The target, an HTH marR-type domain-containing protein from Desulfovibrio: MHERRVSFGYRIGQLHRLAAQHIRRNLAPLGIEQGQVPFLAELFHEEGQTQEMLAARLHIDKGVTARTLARLEEAGLVLRRQNPANRRQKLVYLAESMRSRREEFFAPLHRLTEELAQGFSEEERAATLALLDRMIGNLCCQRIVDDEAVRGHAQCAVPPCRSVPDSGE

The starting binder, a nanobody of 117 residues: QVQLVESGGGLVQPGGSLRLSCAASRSLSEFSFIGWYRQAPGKERESVASHTIGLPITYADSVKGRFTISRDNAKNTVYLQMNSLKPEDTAVYYCTTILFGGGRWSWGQGTQVTVSS

The predicted pose of the binder on its target:
């Protein structure tokens, strides 16, 4: 099929399914479902985020985010607390049982990265990560090349990546 | 958040040179992509020079051999050296970056370059 030779979408789909199988097999001993991995990884980076911030940063639907966090809380891996200053917000934290297992959680993910990059030079590995970042950036904002928000030019028409700041600092 | 501030634009005669600077609020080592774009009046914004980490620097055909992108890591600053300037190079020049793992473009405010007799 000629379309496969040039299709990023075909390759991304294949990689997603294969990585998901790898993740599922290697995180099952921790009681972690593959769909939960992005949320846990983000919380290891920064706890105390709102559900809305997590959904936007991860590019995951709000409904899926809410259901996934509920299952994580039910499994005792995260805690959700209402923000006393804003009762419409829930803040998400790692449970202590999960926080203490950081290395067990990340080791399979690091191994997946090493398997994917097997035989890559240092330059190829860096370029692959950078090109993936560019593709993600292109999908997050239709007008990335014409991003006028910085200069008073036309704004990106779509809220970029659900418009959650990368940090609150 | 990444802040980028361009400077060094101005009025220059054909054949002249300018060096644009882009000061970043983050270490340059945090970026997976650094580039310069420009937009002339009535035209679409176009890539001028770009560097995806791990790959060779690329230049637009219209500027090859005349423009050079470079960096000073100690100053967190990216440069665009522009030589042999032509009236067609008249535009607002923008610096842009992507953080590793972020997948988000950051843009400077732009700096005006005018090449005129």
């Amino acid at each position: 099929m000629h379309e496969r030779r040039v299709s990023f979408g075909y390759r991304i789909g294949q990689l997603h399914r294969l990585a998901a199988q790898h993740i599922r097999r290697n995180l099952a001993p921790l009681g972690i479902e593959q769909g939960q991995v992005p949320f846990l990884a983000e919380l290891f980076h920064e706890e105390g985020q709102t559900q809305e911030m997590l959904a936007a940063r991860l590019h995951i639907d709000k409904g899926v985010t809410a259901r996934t966090l509920a299952r994580l809380e039910e499994a005792g891996l995260v805690l959700r607390r209402q923000n006393p200053a804003n009762r419409r917000q829930k803040l998400v934290y790692l449970a202590e049982s999960m926080r203490s297992r950081r290395e067990e959680f990340f080791a399979p993910l690091h191994r997946l990265t090493e398997e994917l990059a097997q035989g890559f030079s240092e330059e190829e590995r860096a370029a692959t990560l950078a090109l993936l970042d560019r593709m993600i950036g292109n999908l997050c904002c239709q007008r990335i090349v014409d991003d006028e928000a910085v200069r008073g030019h036309a704004q990106c028409a779509v809220p970029p990546c659900r418009s959650v700041p990368d940090s609150g600092e | 958040q990444v802040q980028l501030v361009e400077s060094g634009g101005g009025l220059v005669q054909p054949g002249g040179s300018l060096r644009l600077s882009c000061a970043a609020s983050r270490s340059l080592s945090e970026f997976s992509f650094i580039g310069w774009y420009r937009q002339a009046p009535g035209k679409e914004r176009e890539s001028v020079a770009s560097h995806t980490i791990g790959l060779p620097i690329t230049y637009a055909d219209s500027v090859k051999g005349r423009f050079t992108i470079s960096r000073d890591n100690a100053k967190n600053t990216v440069y665009l050296q522009m030589n042999s300037l032509k009236p067609e190079d008249t535009a607002v020049y923008y610096c842009t970056t992507i953080l590793f793992g972020g997948g988000r473009w950051s843009w400077g405010q732009g700096t005006q370059v005018t090449v005129s007799s």

The site lay along a target helix, where the small residues Ala126, Ala127, Ala130 and Gly137 shared a surface with the hydrophobic Leu131 and the charged pair Asp133 and Arg134. All three of the nanobody's complementarity-determining regions (CDRs) reached it. CDR2 covered the alanines and Leu131, CDR1 met the middle of the site, and CDR3 ran from the charged pair to Gly137, hydrogen bonding through its backbone.

Every structure and binding effect described here was computed, and none was measured. Residues are numbered sequentially along each chain, without an antibody numbering scheme. Each mutant was made from, and compared with, the best design up to that point, called the template. All mutations were in the binder.

The first mutant carried p.Thr52Ile, in CDR2. The original threonine rested against the target's Ala130 and Leu131 and formed a hydrogen bond to Arg134. The exchange was predicted to be damaging, and the starting design remained the template. No reliable binding pose emerged, so the isoleucine's contacts could not be read. Isoleucine keeps threonine's branched shape but replaces its hydroxyl with a larger hydrocarbon group, which suggested that the polar group, the compact size or both mattered here.

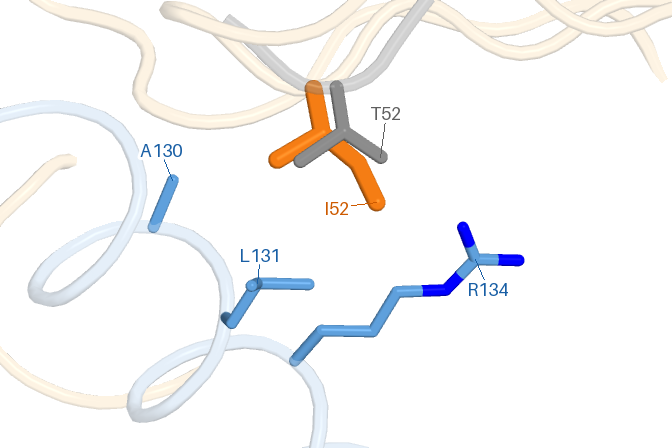
The p.Thr52Ile mutation beside target Ala130, Leu131 and Arg134, with the old side chain in gray, the new one in orange and target residues in blue. Dashes in these pictures mark polar contacts in a single prediction; the text goes by what most predictions agree on, which may be fewer bonds.

In CDR1, p.Phe33Trp enlarged an aromatic ring that lay against the target's Arg134. This was predicted to be damaging and was not kept. The mutant could not be placed on the target with confidence. Either ring can in principle stack on an arginine, so the likelier difficulty was fitting the broader indole into the space that phenylalanine had occupied.

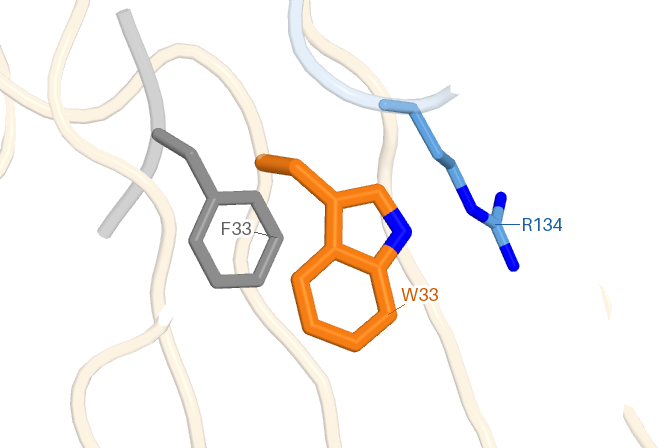
The p.Phe33Trp mutation, shown with target Arg134.

With p.Thr52Tyr, an aromatic alcohol replaced the threonine that touched Ala130 and Leu131 and hydrogen bonded to Arg134 on the helix. A damaging effect was predicted, leaving the template unchanged. Again the model gave no dependable pose. Tyrosine carries its hydroxyl at the far end of a rigid ring, and it probably could neither reproduce threonine's short-range bond nor fit so close to the helix.

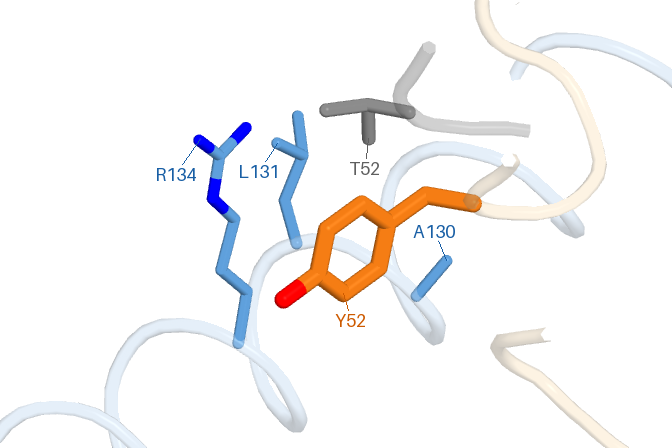
The p.Thr52Tyr mutation, shown with target Ala130, Leu131 and Arg134.

The mutation p.Ile98Leu moved the branch point of a CDR3 side chain that packed against the target's Arg134. It was predicted to be tolerated, with essentially no change, and the template kept isoleucine. Leucine maintained the contact with Arg134 and also touched Asp133. The two isomers apparently served equally well as nonpolar cover for the carbon portions of these charged side chains.

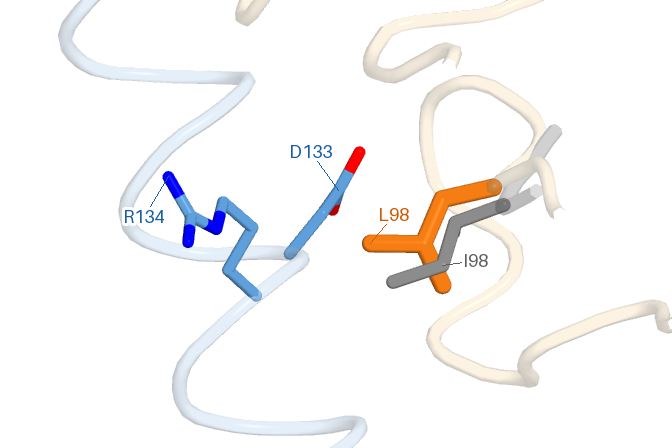
The p.Ile98Leu mutation, shown with target Asp133 and Arg134.

The next mutant combined p.Ile98Glu and p.Arg104Lys, both in CDR3. Ile98 had leaned on the target's Arg134, while Arg104 had only grazed Gly137. Together they were predicted to be severely damaging, and both were dropped. No credible pose was obtained. A glutamate near Arg134 might seem to offer a salt bridge, but it would also bring a negative charge close to Asp133 and remove a hydrophobic surface. That explanation remained tentative, because the lysine's effect could not be separated out.

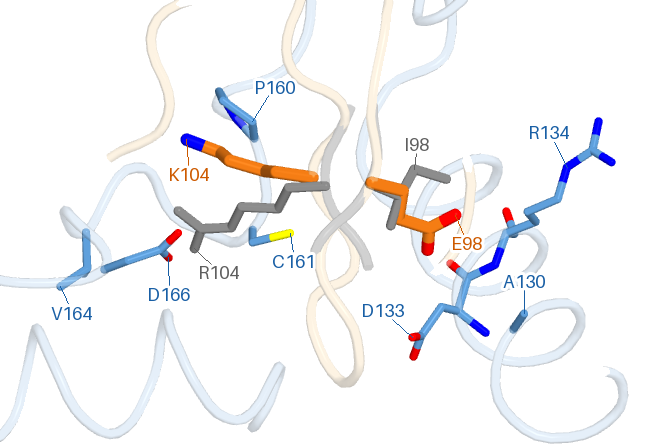
The p.Ile98Glu and p.Arg104Lys mutant laid onto the template's pose, with target residues including Asp133, Arg134, Cys161 and Val164.

In CDR2, p.Ile53Ala cut back to a methyl group a side chain that had packed on the target's Ala126. The mutation was predicted to be advantageous, and this mutant became the template. In place of the Ala126 contact, the backbone of Ala53 formed a hydrogen bond with the backbone of target Ala127. Removing bulk probably let the loop settle against the helix in a way that suited main-chain bonding.

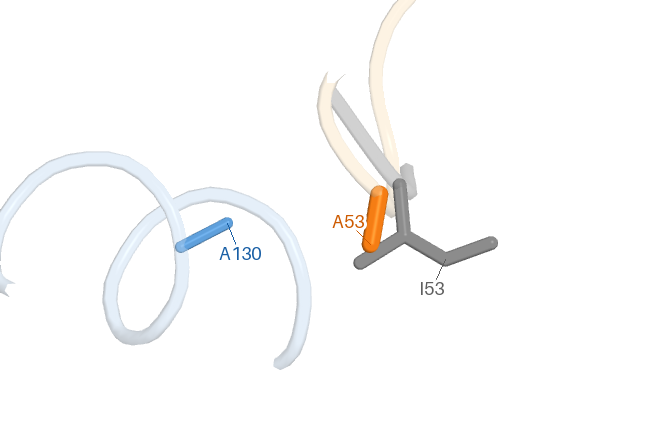
The p.Ile53Ala mutation, with the earlier binder laid onto the new pose and target Ala130 drawn.

The pair p.Phe33His and p.Ile98Lys altered two binder residues that both packed against the target's Arg134. The prediction for this combination was strongly damaging, so the Ala53 template stood. The model failed to settle on a trustworthy complex. A more polar ring and a positive charge had replaced nonpolar neighbors of an arginine, making lost packing and charge repulsion plausible causes, although neither mutation could be blamed individually.

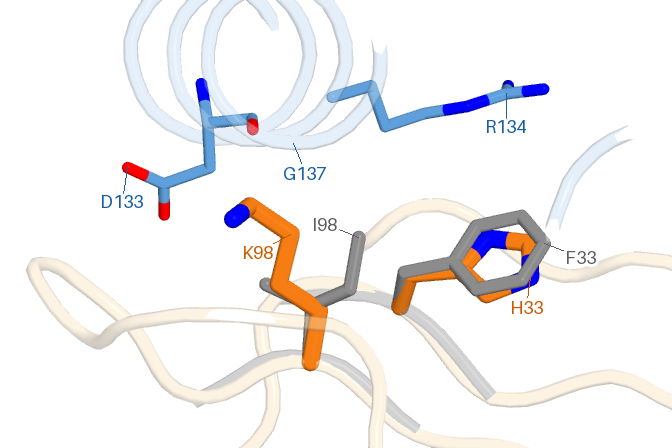
The p.Phe33His and p.Ile98Lys mutant laid onto the template's pose, with target Asp133, Arg134 and Gly137.

Adjacent CDR1 residues were changed by p.Ser32Arg and p.Phe33Leu. The serine had touched the target's Ala130 and hydrogen bonded to Asp133, and the phenylalanine had lain on Arg134. This mutant was predicted to be severely damaging and was set aside. Its placement was too uncertain to yield contacts. Arginine can pair with aspartate, but it may have been too long for a spot where serine already reached Asp133, and leucine lacked a flat aromatic face for Arg134. Either change, or both, could have been responsible.

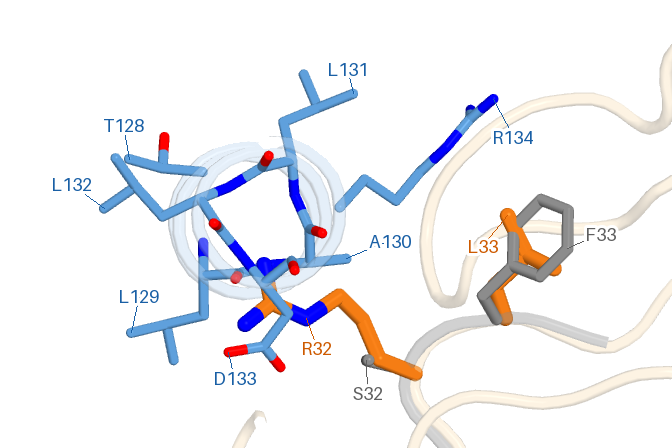
The p.Ser32Arg and p.Phe33Leu mutant laid onto the template's pose, with target residues Thr128 through Arg134.

At the end of CDR3, p.Ser106Arg replaced a serine that had no consistent contact with the target. An advantageous effect was predicted, and Arg106 joined Ala53 in the template. The binder shifted its pose, and the arginine formed a salt bridge with Asp166, in a loop near the target's C terminus. The long, positive side chain probably helped by reaching an acid beyond the range of serine, though the repositioning may also have contributed.

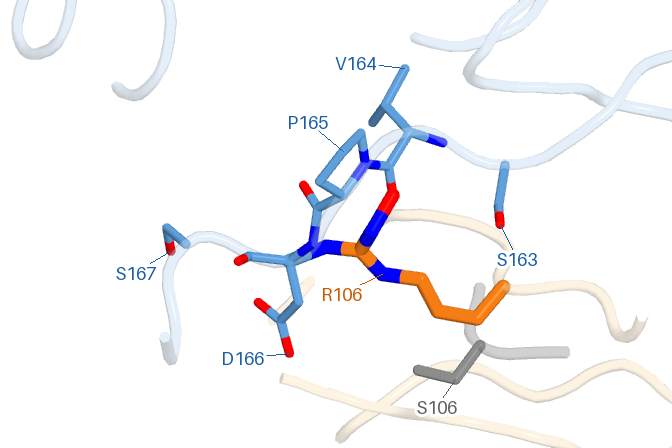
The p.Ser106Arg mutation, shown with target residues Ser163 through Ser167, including Asp166.

Next door, p.Trp105His shrank a ring that, in the current template, lay over the target's Gly137 and hydrogen bonded to Asn138. The substitution was predicted to be highly damaging, and tryptophan was retained. Histidine made no lasting contact with the target, and the pose moved. The binder's Ser32 and Thr52 gained packing on Asp133 and Arg134, respectively, but Ala53 lost its backbone bond to Ala127 and Arg104 lost a contact with target Val164. Glycine leaves a flat patch of helix exposed for a ring to cover, and histidine was probably too small to cover it while reaching Asn138.

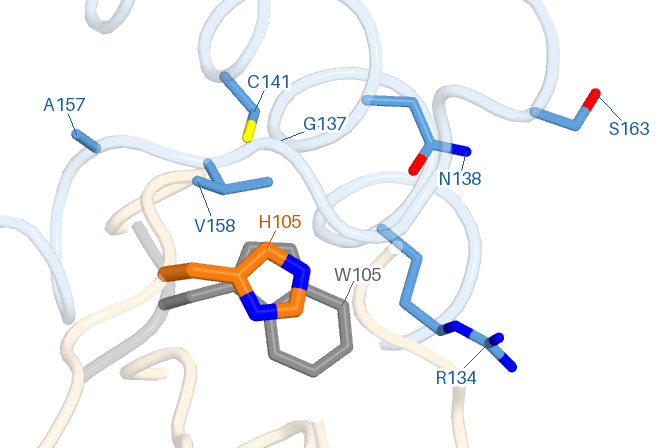
The p.Trp105His mutation, shown with target residues including Arg134, Gly137 and Asn138.

The mutation p.Ala53Leu put a larger side chain on the CDR2 residue whose backbone bonded to the target's Ala127. It proved, in the prediction, strongly damaging, and Ala53 stayed. Leucine packed on Ala126, as the original isoleucine had, and the backbone bond disappeared. Both bulky residues thus showed the same pattern, suggesting that their contact with Ala126 came at the cost of a more useful main-chain interaction.

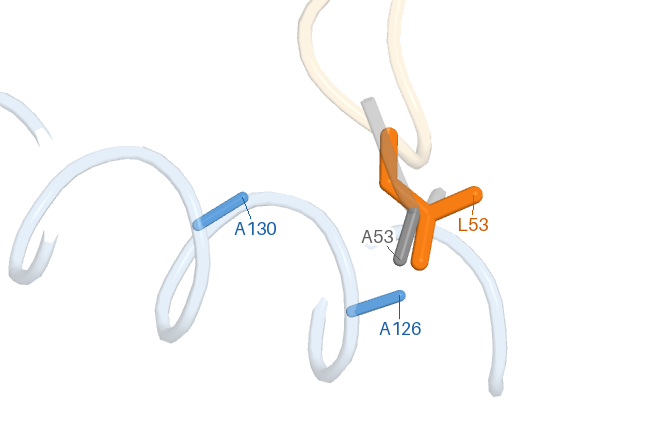
The p.Ala53Leu mutation, shown with target Ala126 and Ala130.

In CDR1, p.Arg26Phe exchanged an arginine with no persistent target contact for an aromatic residue. A large damaging effect was predicted, and the mutation was not adopted. Phenylalanine did not engage the target either, yet the pose shifted, parting the binder's Arg104 from Val164 and breaking the bond from Trp105 to Asn138. The contacts did not explain how a change at position 26 caused these losses in CDR3.

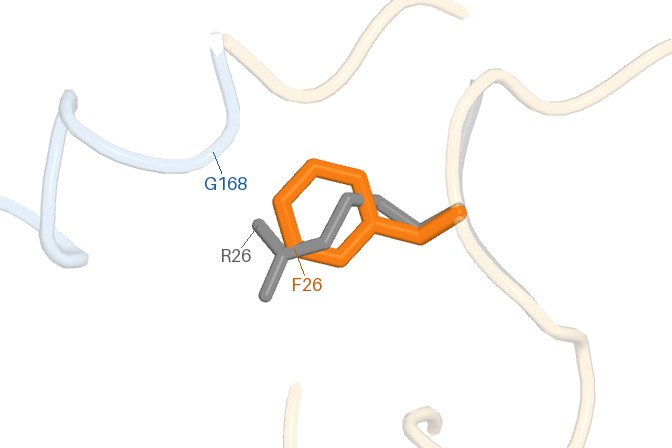
The p.Arg26Phe mutation, with the earlier binder laid onto the new pose and target Gly168 drawn.

With p.Ile98Val, a single carbon was removed from a CDR3 side chain that by then packed on both Asp133 and Arg134 of the target. This was predicted to be severely damaging, so isoleucine remained. Valine touched Asp133 but no longer Arg134. The binder also moved, losing the contact of Arg104 with Val164 and the bond of Trp105 to Asn138. Since leucine had been tolerated in an earlier template, sufficient nonpolar reach seemed more important here than the branching pattern.

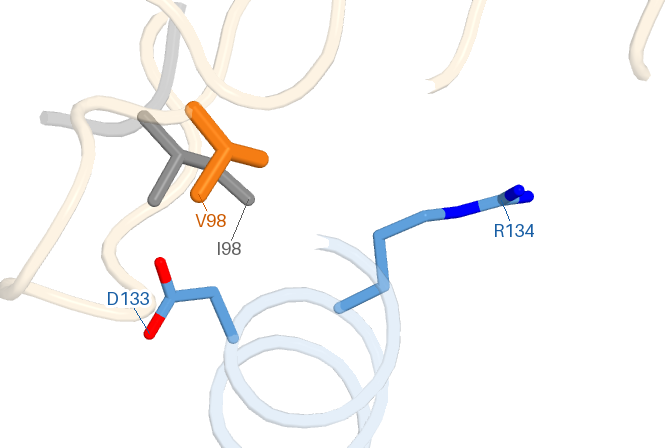
The p.Ile98Val mutation, shown with target Asp133 and Arg134.

The mutation p.Thr52Gly removed the CDR2 side chain that met the target's Ala130 and Leu131 and bonded to Arg134. The loss was predicted to be damaging, and the template held. In a shifted pose, glycine only brushed Ala130 and made neither of the other contacts. Taken with the isoleucine and tyrosine mutants, this implied that smallness alone was insufficient, and that threonine suited the position by combining modest packing with a well-placed hydroxyl.

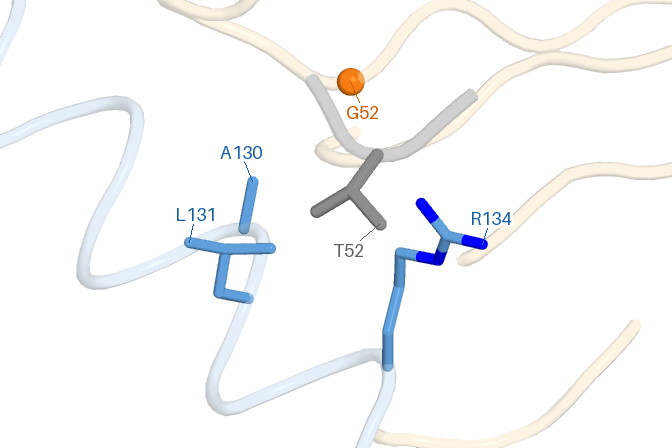
The p.Thr52Gly mutation, shown with target Ala130, Leu131 and Arg134.

Another CDR3 mutant paired p.Arg104Tyr with p.Trp105Tyr. Arg104 had packed on the target's Val164, and Trp105 had covered Gly137 while bonding to Asn138. The combination was predicted to be advantageous and became the new template. The pose shifted, with Tyr104 packing on target Cys161 and Tyr105 preserving both of the tryptophan's interactions. Unlike histidine, tyrosine appeared large enough to span Gly137 and offer a polar group to Asn138, while the ring at position 104 plausibly suited the nonpolar cysteine. The gain could not be assigned to either mutation alone.

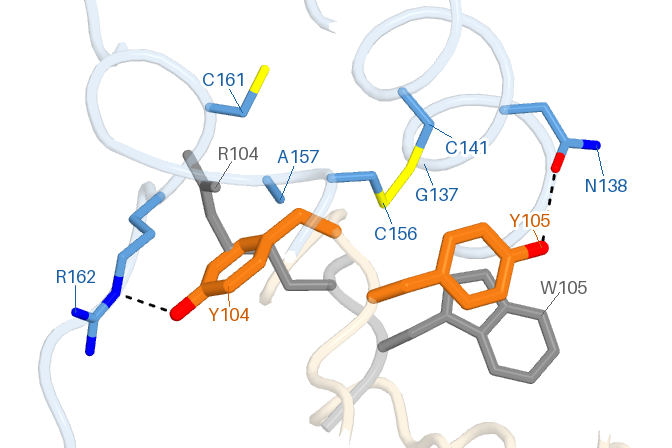
The p.Arg104Tyr and p.Trp105Tyr mutations, shown with target residues including Gly137, Asn138 and Cys161.

Also in CDR3, p.Gly102Tyr added a ring where glycine had made only glancing contact with the target's Asp133. It was predicted to be tolerated, with no clear gain or loss, and was not carried forward. The pose changed, and the tyrosine packed against and hydrogen bonded to target His45, outside the main helix. These contacts may have been offset by the repositioning or by the loss of glycine's backbone freedom.

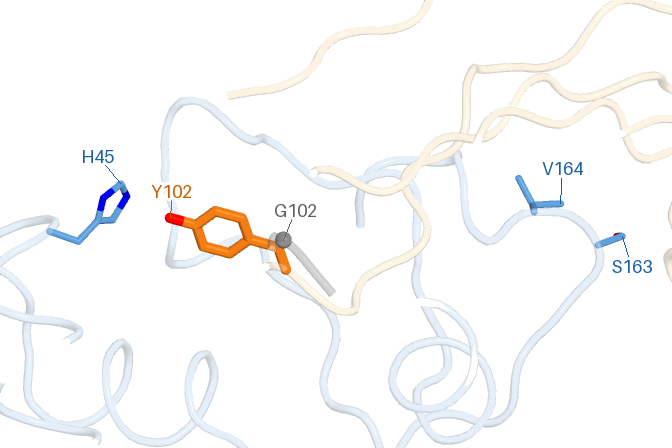
The p.Gly102Tyr mutation, shown with target His45, Ser163 and Val164.

The best design overall carried p.Ile53Ala, p.Arg104Tyr, p.Trp105Tyr and p.Ser106Arg: QVQLVESGGGLVQPGGSLRLSCAASRSLSEFSFIGWYRQAPGKERESVASHTAGLPITYADSVKGRFTISRDNAKNTVYLQMNSLKPEDTAVYYCTTILFGGGYYRWGQGTQVTVSS

It was predicted to be a large improvement on the starting nanobody, although its modelled interface was only moderately confident. The binder's Phe100 packed on target Leu129 in this complex. The salt bridge from Arg106 to Asp166 was not among the final contacts, so its lasting role was uncertain.

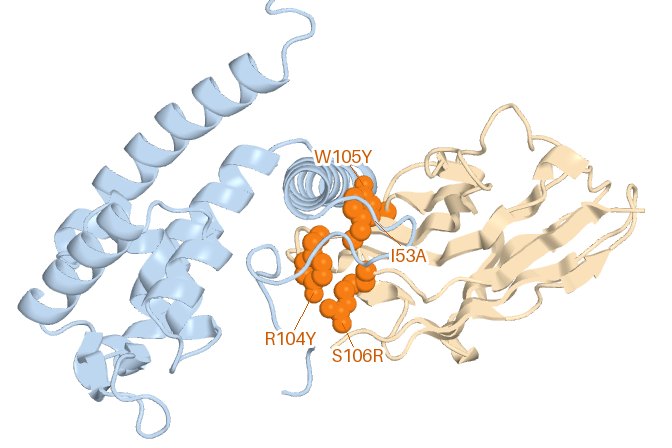
The whole final complex, with the target in pale blue, the binder in pale orange and the side chains that differ from the start as orange spheres.

For this target, the predictions favored a close fit along the helix from Ala127 to Asn138. Around target Arg134, they favored phenylalanine at binder position 33, isoleucine or leucine at 98, and threonine at 52 for both packing and a hydrogen bond. Position 53 did best with alanine, whose backbone could meet Ala127. Position 105 called for a large aromatic residue with a polar group, tyrosine or tryptophan, to cover Gly137 and bond to Asn138. The best design also kept Ser32 and the backbone of Gly101 bonded to Asp133, Leu55 on Ala127 and Leu131, and the backbone of Gly103 bonded to Gly137. At the edge of the site, the predictions favored arginine at 106 and, together with Tyr105, tyrosine at 104. They argued against extra bulk at 33, 52 and 53, and against smaller residues at 52, 98 and 105. Charges at 32 and 98 were also disfavored, though tested only alongside other mutations, and the result at Arg26 warned that even a residue without steady target contacts was not necessarily free to change.